Student: The site centres on an arginine that the antibody meets with acidic side chains. The target is a protein, or perhaps one domain of it, from Photorhabdus luminescens subsp. laumondii TTO1.

Target: MHISLPHWICEEDMQLFATRLKEAREARKMTQARLAELLNVDRRVYNRWERGASVPQLDAVVRIAQVLQSSLDSLVGLEPMTPPQIHNPRLQALVMQMDSLSDEDQQALIVLMDSLLKRSKMTQLLTS

Starting antibody Fv: VH: EVKLHQSGAELVNPGASVKISCKAPGYTFTYYTIEWVKQRPGHGLEWIGEIVPSDGDTNYNEKFKDKATFTADTSSNTAYMQLSSLTSDDSAVYYCAKQTNGYWGQGTTVTVSS VL: DIELTQSPSSMYASLGERVTITCKASQDEELDFNWFQQKPGKSPKTLIYHVDELKDGVPSRFSGSGSGQDYSLIISSLEFEDMGIYYCLQQGVTGGTFGGGTKLELK

Backbone model:
């Protein structure tokens, strides 16, 4: 009798978490060693998490989500995994505040952003 | 002062059990391993296994899985190794170590009387 | 199980000499690799961890290198206090393995 696994989903949840953890780390182009260092955990302990041999406690899962900029829901399989959306921290902070702008100012930002993206795509096509 | 501190020497009868303690500094019991190492007189080092004190996860060398049992008490920052069914082959110095920081205990000599 | 072949098993060297100790792993699935020094009657002392990272307080004449299956500890200029027994430890997904040790003595 195994008393540490109360639910049928425990082993499958461990493998799903391990898969999502690996995907989130690789989306950030990060080695296991680097992520373990940022989390302040032993490399071998981190590797066991990523292989599905063990699962971190909630405090470690929260730190993982913070370092990788991933949602808890995506890491535990409640939502689809998404890549990091904005890598520039200043840009991300500004974007998170833009919904508080007036509709008119939001529309002006949309036009500017669309224009800059079209220019960037044009530049890529001309230099490739 | 960041060394690991182990319990004192043990003289025990064959067939008995012994429990060795390894106390770590208070800041060290997170997601690190505490490792246990055996050294018989005149021999090299043998890796017994490891425990992650924060969640109790263990990994044993196959040679020792029926001999050693690891536990940890996070409230006292102490890891334990119990050696069971002692024989003369178990007479050795036993070390604990935290390899992530390069810390070693002073060793605990276990002598199994004949 | 991973086997770790440490060479040489013993050696004599002169003060100021460059000393190299090697360990060869049977497999290339290592997660961590460390080097230790042990003096008679003392606990082992960590010299190098994570293959090549010098532990604080260890003299800079010690260095580590390696990848895959082949790892080395180097003492660039041997000093009297470097006498003792040296061990490597490989830690992988299945557990840890010590090398057999190298006894280093003065000529």
């Amino acid at each position: 009798m195994h008393i540490s696994l109360p639910h049928w989903i425990c082993e499958e949840d461990m493998q799903l978490f391990a898969t999502r953890l690996k995907e989130a780390r690789e989306a950030r182009k990060m080695t296991q060693a680097r992520l373990a260092e940022l989390l302040n955990v032993d490399r071998r302990v981190y590797n066991r998490w990523e292989r599905g041999a063990s699962v971190p406690q909630l405090d470690a899962v929260v730190r993982i989500a913070q370092v990788l900029q991933s949602s808890l829901d995506s890491l535990v399989g409640l939502e689809p995994m998404t890549p990091p959306q904005i890598h520039n921290p200043r840009l991300q902070a500004l974007v998170m505040q833009m919904d508080s702008l007036s509709d008119e100012d939001q529309q002006a930002l949309i036009v500017l952003m669309d224009s800059l993206l079209k220019r960037s795509k044009m530049t890529q096509l001309l230099t490739s | 002062e960041v060394k690991l501190h182990q319990s004192g020497a043990e003289l025990v009868n064959p067939g008995a059990s012994v429990k060795i303690s390894c106390k770590a500094p208070g800041y060290t019991f997170t997601y690190y391993t505490i490792e246990w190492v055996k050294q018989r007189p005149g021999h090299g080092l043998e890796w017994i296994g490891e425990i992650v004190p924060s969640d109790g996860d263990t990994n044993y060398n196959e040679k020792f899985k029926d001999k050693a049992t690891f536990t940890a008490d996070t409230s006292s920052n102490t890891a334990y190794m119990q050696l069971s069914s002692l024989t003369s082959d178990d007479s050795a110095v036993y070390y604990c170590a935290k390899q992530t920081n390069g810390y070693w205990g002073q060793g605990t000599t276990v002598t199994v009387s004949s | 199980d991973i086997e770790l072949t440490q060479s040489p098993s013993s050696m004599y060297a002169s003060l100021g000499e460059r000393v190299t100790i090697t360990c060869k792993a049977s497999q290339d699935e290592e997660l961590d690799f460390n080097w230790f020094q042990q003096k008679p009657g003392k606990s082992p002392k960590t010299l190098i961890y994570h293959v090549d990272e010098l532990k604080d307080g260890v003299p800079s004449r010690f260095s580590g290198s390696g990848s895959g299956q082949d790892y080395s500890l180097i003492i660039s200029s041997l000093e009297f206090e470097d006498m003792g027994i040296y061990y490597c430890l490989q830690q992988g997904v299945t557990g840890g393995t010590f090398g057999g040790g190298t006894k280093l003595e003065l000529k």

What surrounds that arginine?

Tutor: All structures and outcomes here are computed predictions, with no experimental check. Numbering is sequential along each chain; H: and L: mark the antibody's heavy and light chains, and unprefixed residues are the target's. Arg44 forms salt bridges with H:Glu35 and H:Glu50. Arg43, Arg48 and Arg51 share its helix, while H:Tyr31 rests against a largely nonpolar patch nearby.

Student: Take H:p.Thr100Val/L:p.Val93Lys. The threonine, in CDR-H3, hydrogen-bonds to Asp42, and the valine, in CDR-L3, touches Arg51. What happens?

Tutor: This variant is less likely to bind than the start, by the model, and has no reliable pose. Valine lacks threonine's hydroxyl, and lysine brings positive charge toward arginines; either could hurt.

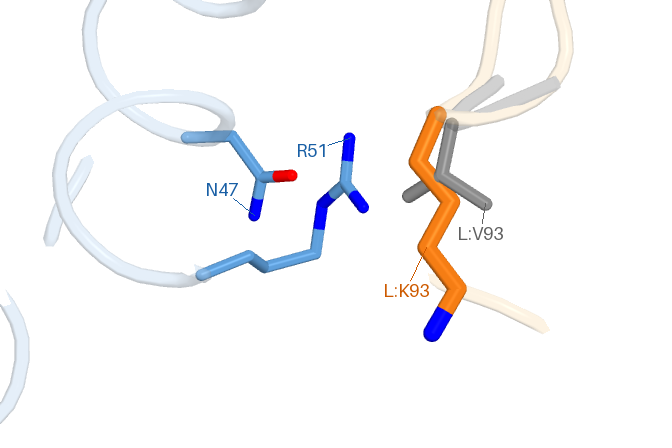
L:p.Val93Lys near Asn47 and Arg51, with the old side chain gray, the new one orange and target residues blue. Only one of the repeated predictions is pictured each time, with dashes for its possible hydrogen bonds; the text counts only contacts that most of the models share.

Student: What about H:p.Asp57Glu/L:p.Gln91Leu? The CDR-H2 aspartate pairs with Arg48, and the CDR-L3 glutamine lies against Arg44 and hydrogen-bonds to it.

Tutor: The calculation rates it about level, so the start remains the running best. H:Glu57 keeps the salt bridge, and L:Leu91 still leans on Arg44, suggesting that the glutamine's hydrogen bond is dispensable.

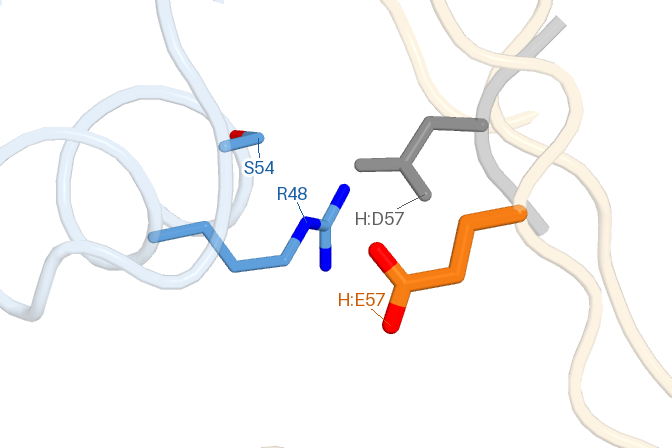
H:p.Asp57Glu with Arg48 and Ser54.

Student: And H:p.Tyr31Leu/L:p.Gly92Val? The CDR-H1 tyrosine contacts Val41, Val45, Trp49 and Ala60, hydrogen-bonds to Asp59, and pairs backbones with Asp42. The glycine only grazes Arg44.

Tutor: It is strongly disfavored by the calculation, with no dependable placement. Leucine gives up the ring and hydroxyl, while valine may crowd the spot beside Arg44.

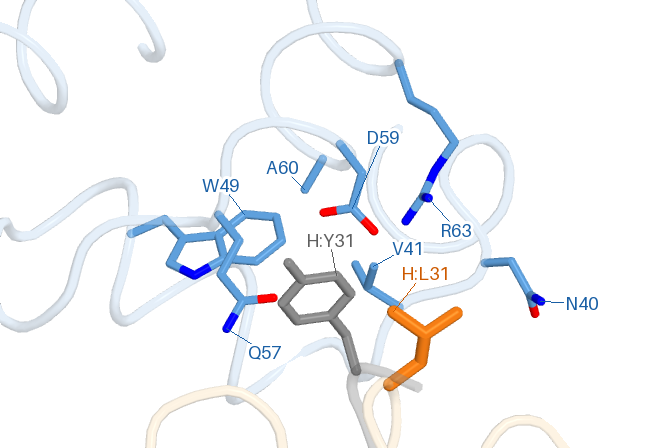
H:p.Tyr31Leu among Val41, Trp49, Asp59 and Ala60.

Student: How does H:p.Tyr31Phe/H:p.Asn59Leu fare? It changes the same tyrosine and a CDR-H2 asparagine without lasting target contact.

Tutor: By the model, it is less likely to bind, and its pose is uncertain. Phenylalanine keeps the ring but has no hydroxyl to offer Asp59. That may matter, though the leucine could also be responsible.

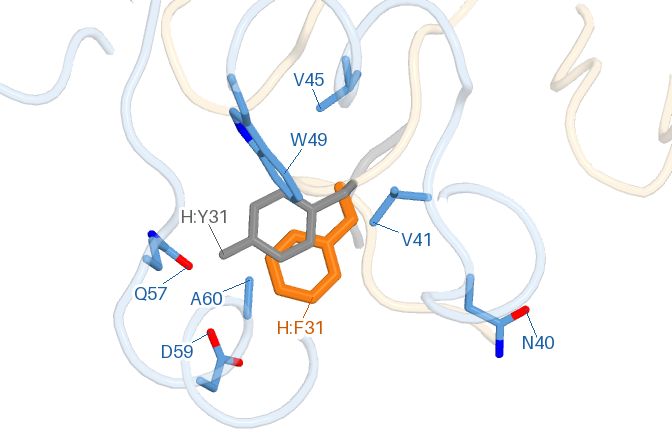
H:p.Tyr31Phe with Val41, Val45, Trp49 and Asp59.

Student: In H:p.Ser54Pro/L:p.Gln91Met, the CDR-H2 serine has a backbone hydrogen bond to Gln57, and the glutamine is the one against Arg44. What is predicted?

Tutor: The calculation disfavors the pair and settles on no pose. Proline restricts the backbone and lacks an amide hydrogen, so it may disturb the loop. Methionine's share is unknown.

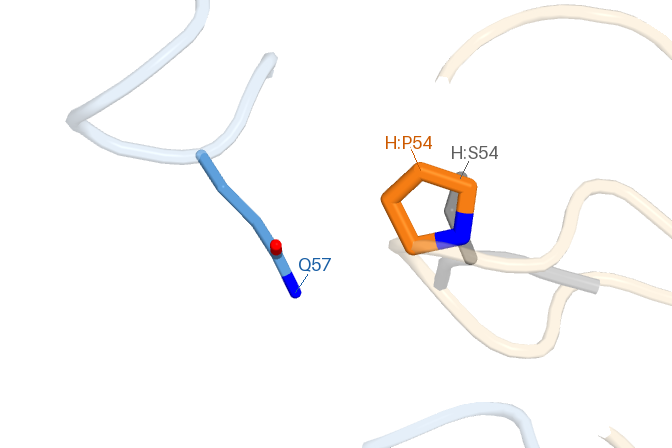
H:p.Ser54Pro beside Gln57.

Student: Next is H:p.Asp55Glu/L:p.Leu31Met. The aspartate has no regular target partner, and the CDR-L1 leucine rests on Arg44 and Asn47.

Tutor: That variant is much less likely to bind, by the model, and cannot be placed with confidence. Flexible methionine might fit less snugly than leucine, but the contacts don't explain so large a drop.

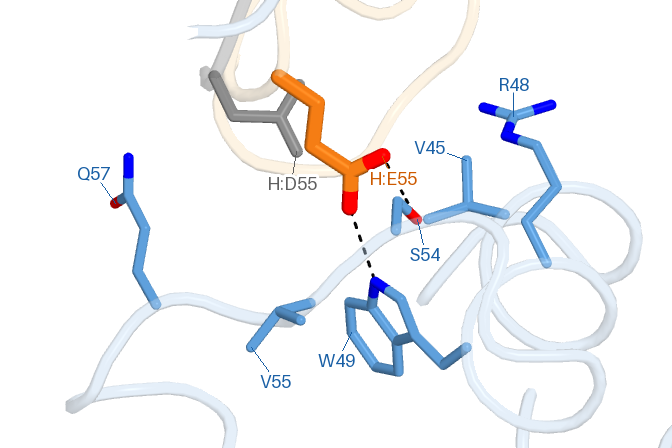
H:p.Asp55Glu near Arg48, Ser54 and Gln57.

Student: What of H:p.Thr30Tyr/H:p.Asp55Asn, changing that aspartate and a CDR-H1 threonine that brushes Asn40?

Tutor: It is about as likely to bind as the start, by the model, and is not kept. H:Tyr30 meets Gln57, and H:Asn55 skims Ser54 and Gln57. H:Tyr31 adds packing with Asp59, and H:Tyr32 with Val41 and Asp42, but H:Asp57 loses its salt bridge to Arg48. The gains and loss may cancel.

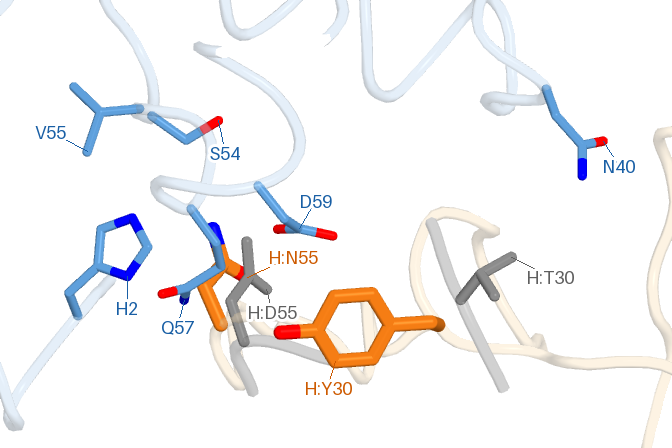
H:p.Thr30Tyr/H:p.Asp55Asn with Asn40, Ser54 and Gln57.

Student: Consider H:p.Tyr31His/H:p.Val52Ile. The tyrosine covers the nonpolar patch, and the CDR-H2 valine sits against Val45.

Tutor: The calculation disfavors it heavily, giving no trustworthy pose. Histidine is shorter and more polar than tyrosine, so it may cover the patch poorly, and isoleucine may be too bulky beside Val45.

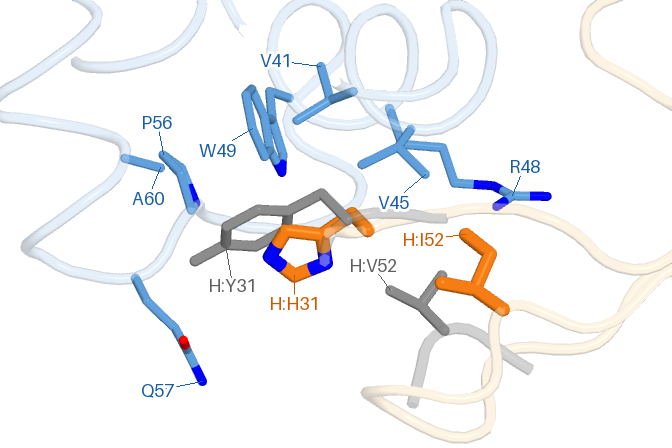
H:p.Tyr31His/H:p.Val52Ile near Val41, Val45 and Trp49.

Student: And H:p.Thr100Glu/L:p.Gln91Leu, replacing the residues that hydrogen-bond to Asp42 and Arg44, respectively?

Tutor: This is much more likely to bind, by the model, and becomes the running best. The pose shifts, and H:Glu100 forms a salt bridge with Arg43 while lying against Asp42 despite their like charges. L:Leu91 stays on Arg44. H:Thr28 gains a hydrogen bond to Asn40, and H:Tyr31 and H:Tyr32 add packing, though L:Leu31 leaves Asn47. Since L:Leu91 earlier appeared in a neutral pair, the new salt bridge is the likelier cause, but neither substitution is seen alone.

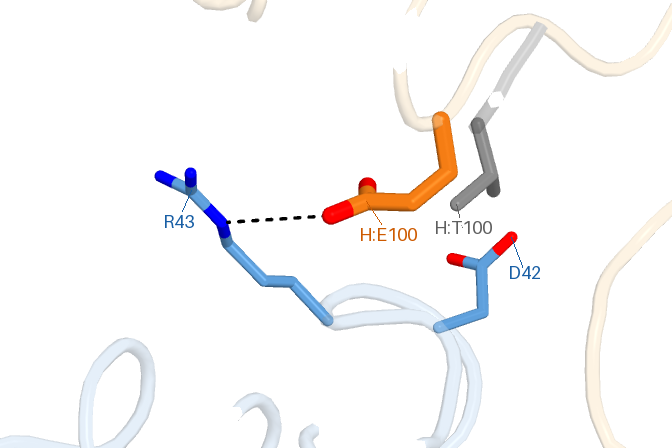
H:p.Thr100Glu with Asp42 and Arg43.

Student: From there, what does H:p.Glu35Val/L:p.Leu91Met do? Both old residues meet Arg44, the glutamate through a salt bridge and the leucine through packing.

Tutor: It is sharply disfavored by the calculation, and no convincing pose emerges. Valine cannot balance the arginine's charge, a plausible cause, although methionine has now appeared in two disfavored variants.

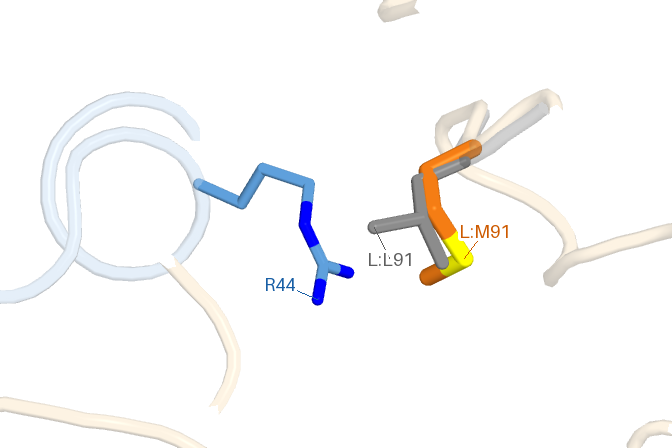
L:p.Leu91Met beside Arg44.

Student: How about H:p.Tyr31Phe/H:p.Val52Glu? The tyrosine now lies against Val41, Trp49, Asp59 and Ala60, keeping its hydrogen bonds, and the valine still touches Val45.

Tutor: By the model, it is far less likely to bind, with its placement unresolved. The hydroxyl is missing again, and glutamate puts charge where a nonpolar contact was. Even near arginines, an acid probably needs a suitable position.

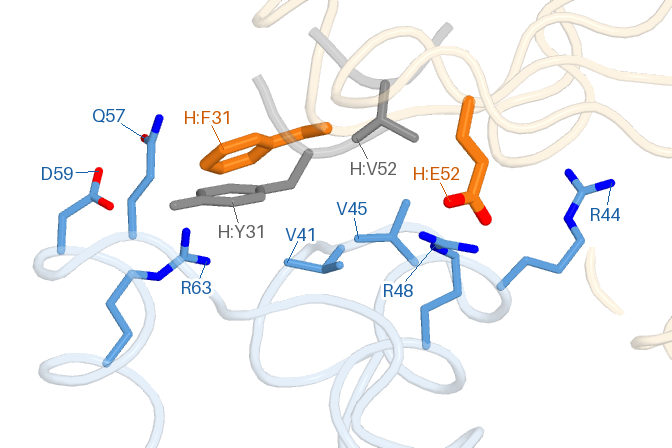
H:p.Tyr31Phe/H:p.Val52Glu with Val41, Val45, Arg48 and Asp59.

Student: Then comes H:p.Asp57Glu/L:p.Val93Ala. In the running best, the aspartate hardly reaches Arg48, and the valine only brushes Arg51.

Tutor: The calculation favors this variant, making it the running best. H:Glu57 lies along Arg48 and forms a salt bridge, while the backbone of L:Ala93 hydrogen-bonds to the same arginine. The hydrogen bond to Asn40 passes from H:Thr28 to the H:Tyr27 backbone, and L:Glu53 loses a salt bridge with Arg43. Glutamate's extra length may matter now that the pose has shifted, and smaller alanine may let its loop approach.

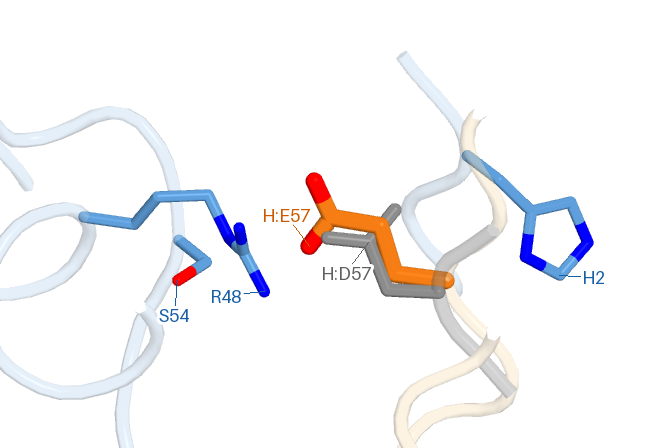
H:p.Asp57Glu with Arg48 and Ser54.

Student: What follows from H:p.Tyr31Arg/L:p.Leu91Tyr? The tyrosine holds its patch and now hydrogen-bonds to Gln57 too; the leucine rests on Arg44.

Tutor: This pair is far less likely to bind, by the model, and lacks a credible pose. Arginine might pair with Asp59 but probably suits the nonpolar patch poorly, and a tyrosine could crowd Arg44.

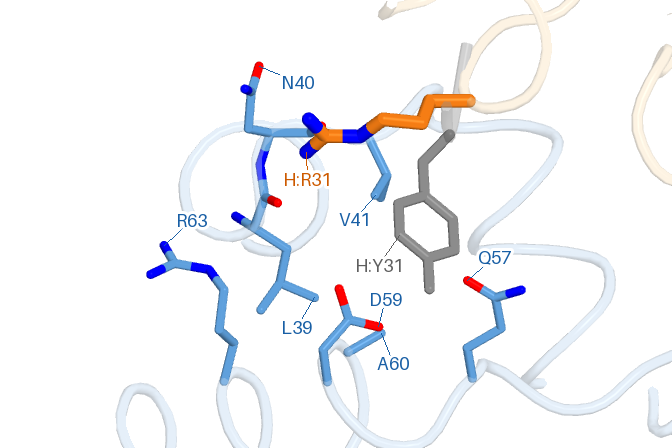
H:p.Tyr31Arg near Val41, Gln57, Asp59 and Ala60.

Student: And L:p.Leu31Trp/L:p.Gly92Ser? The leucine is back against Asn47 as well as Arg44, and the glycine's backbone hydrogen-bonds to Arg44.

Tutor: It is disfavored by the calculation. Both new residues preserve those contacts, and the hydrogen bond to Asn40 returns from H:Tyr27 to H:Thr28. The added bulk may strain the fit, but the contacts offer no clear explanation.

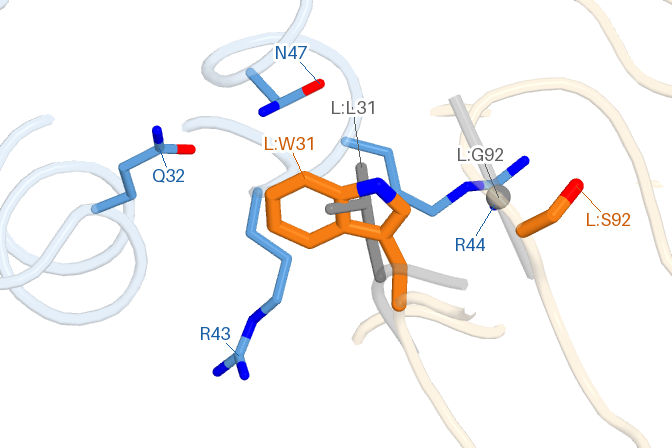
L:p.Leu31Trp/L:p.Gly92Ser with Arg43, Arg44 and Asn47.

Student: What about H:p.Phe29Glu/L:p.Glu29Asp, in CDR-H1 and CDR-L1? Neither old residue keeps contact with the target.

Tutor: The variant is more likely to bind, by the model, and is carried forward. H:Glu29 settles against Asn40, which H:Tyr27 and H:Tyr32 release, while L:Asp29 has no steady contact. H:Glu50 gains a salt bridge with Arg48, and L:Ala93 meets Arg51. The benefit may be indirect, through adjusted loops, and cannot be assigned to either substitution.

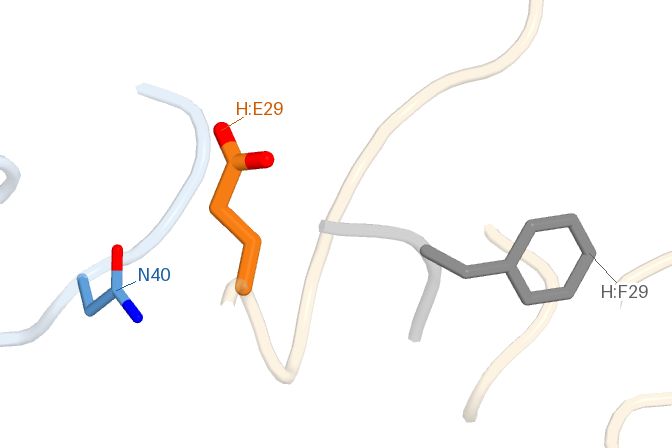
H:p.Phe29Glu beside Asn40.

Student: Which design comes out best overall?

Tutor: That one, carrying H:p.Phe29Glu/H:p.Asp57Glu/H:p.Thr100Glu/L:p.Glu29Asp/L:p.Gln91Leu/L:p.Val93Ala. By the model, it is much more likely to bind than the start, and its interface is confidently predicted.

Final antibody Fv: VH: EVKLHQSGAELVNPGASVKISCKAPGYTETYYTIEWVKQRPGHGLEWIGEIVPSDGETNYNEKFKDKATFTADTSSNTAYMQLSSLTSDDSAVYYCAKQENGYWGQGTTVTVSS VL: DIELTQSPSSMYASLGERVTITCKASQDDELDFNWFQQKPGKSPKTLIYHVDELKDGVPSRFSGSGSGQDYSLIISSLEFEDMGIYYCLQLGATGGTFGGGTKLELK

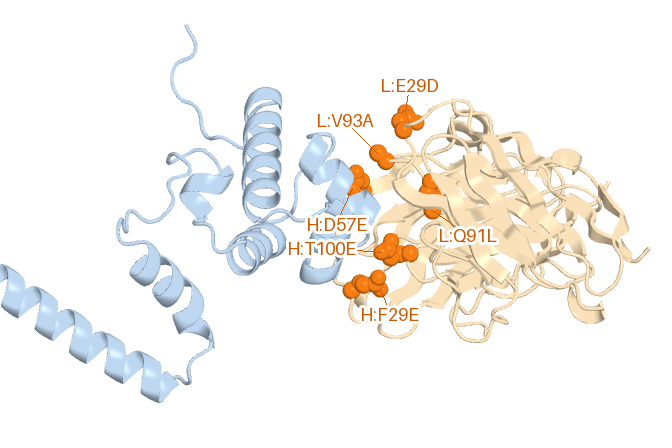
The whole final complex, with the target pale blue, the antibody pale orange and side chains that differ from the start as orange spheres.

Student: So what does this target want from a binder?

Tutor: The predictions favor acids that reach its arginines: H:Glu35 and H:Glu50 for Arg44, H:Glu50 and H:Glu57 for Arg48, and H:Glu100 and L:Asp32 for Arg43. They favor H:Tyr31, whose ring covers Val41, Trp49 and Ala60 and whose hydroxyl can serve Gln57 and Asp59. Modest nonpolar side chains suit the packing positions, with H:Val52 on Val45 and L:Leu31 and L:Leu91 on Arg44. Small L:Gly92 and L:Ala93 offer their backbones to Arg44 and Arg48.

The calculation disfavors variants that replace H:Tyr31, remove the acid at H:Glu35, put lysine near Arg51 or proline in CDR-H2, or enlarge H:Val52, L:Leu31 or L:Gly92. Since substitutions always come in pairs, each warning about a single position remains an inference.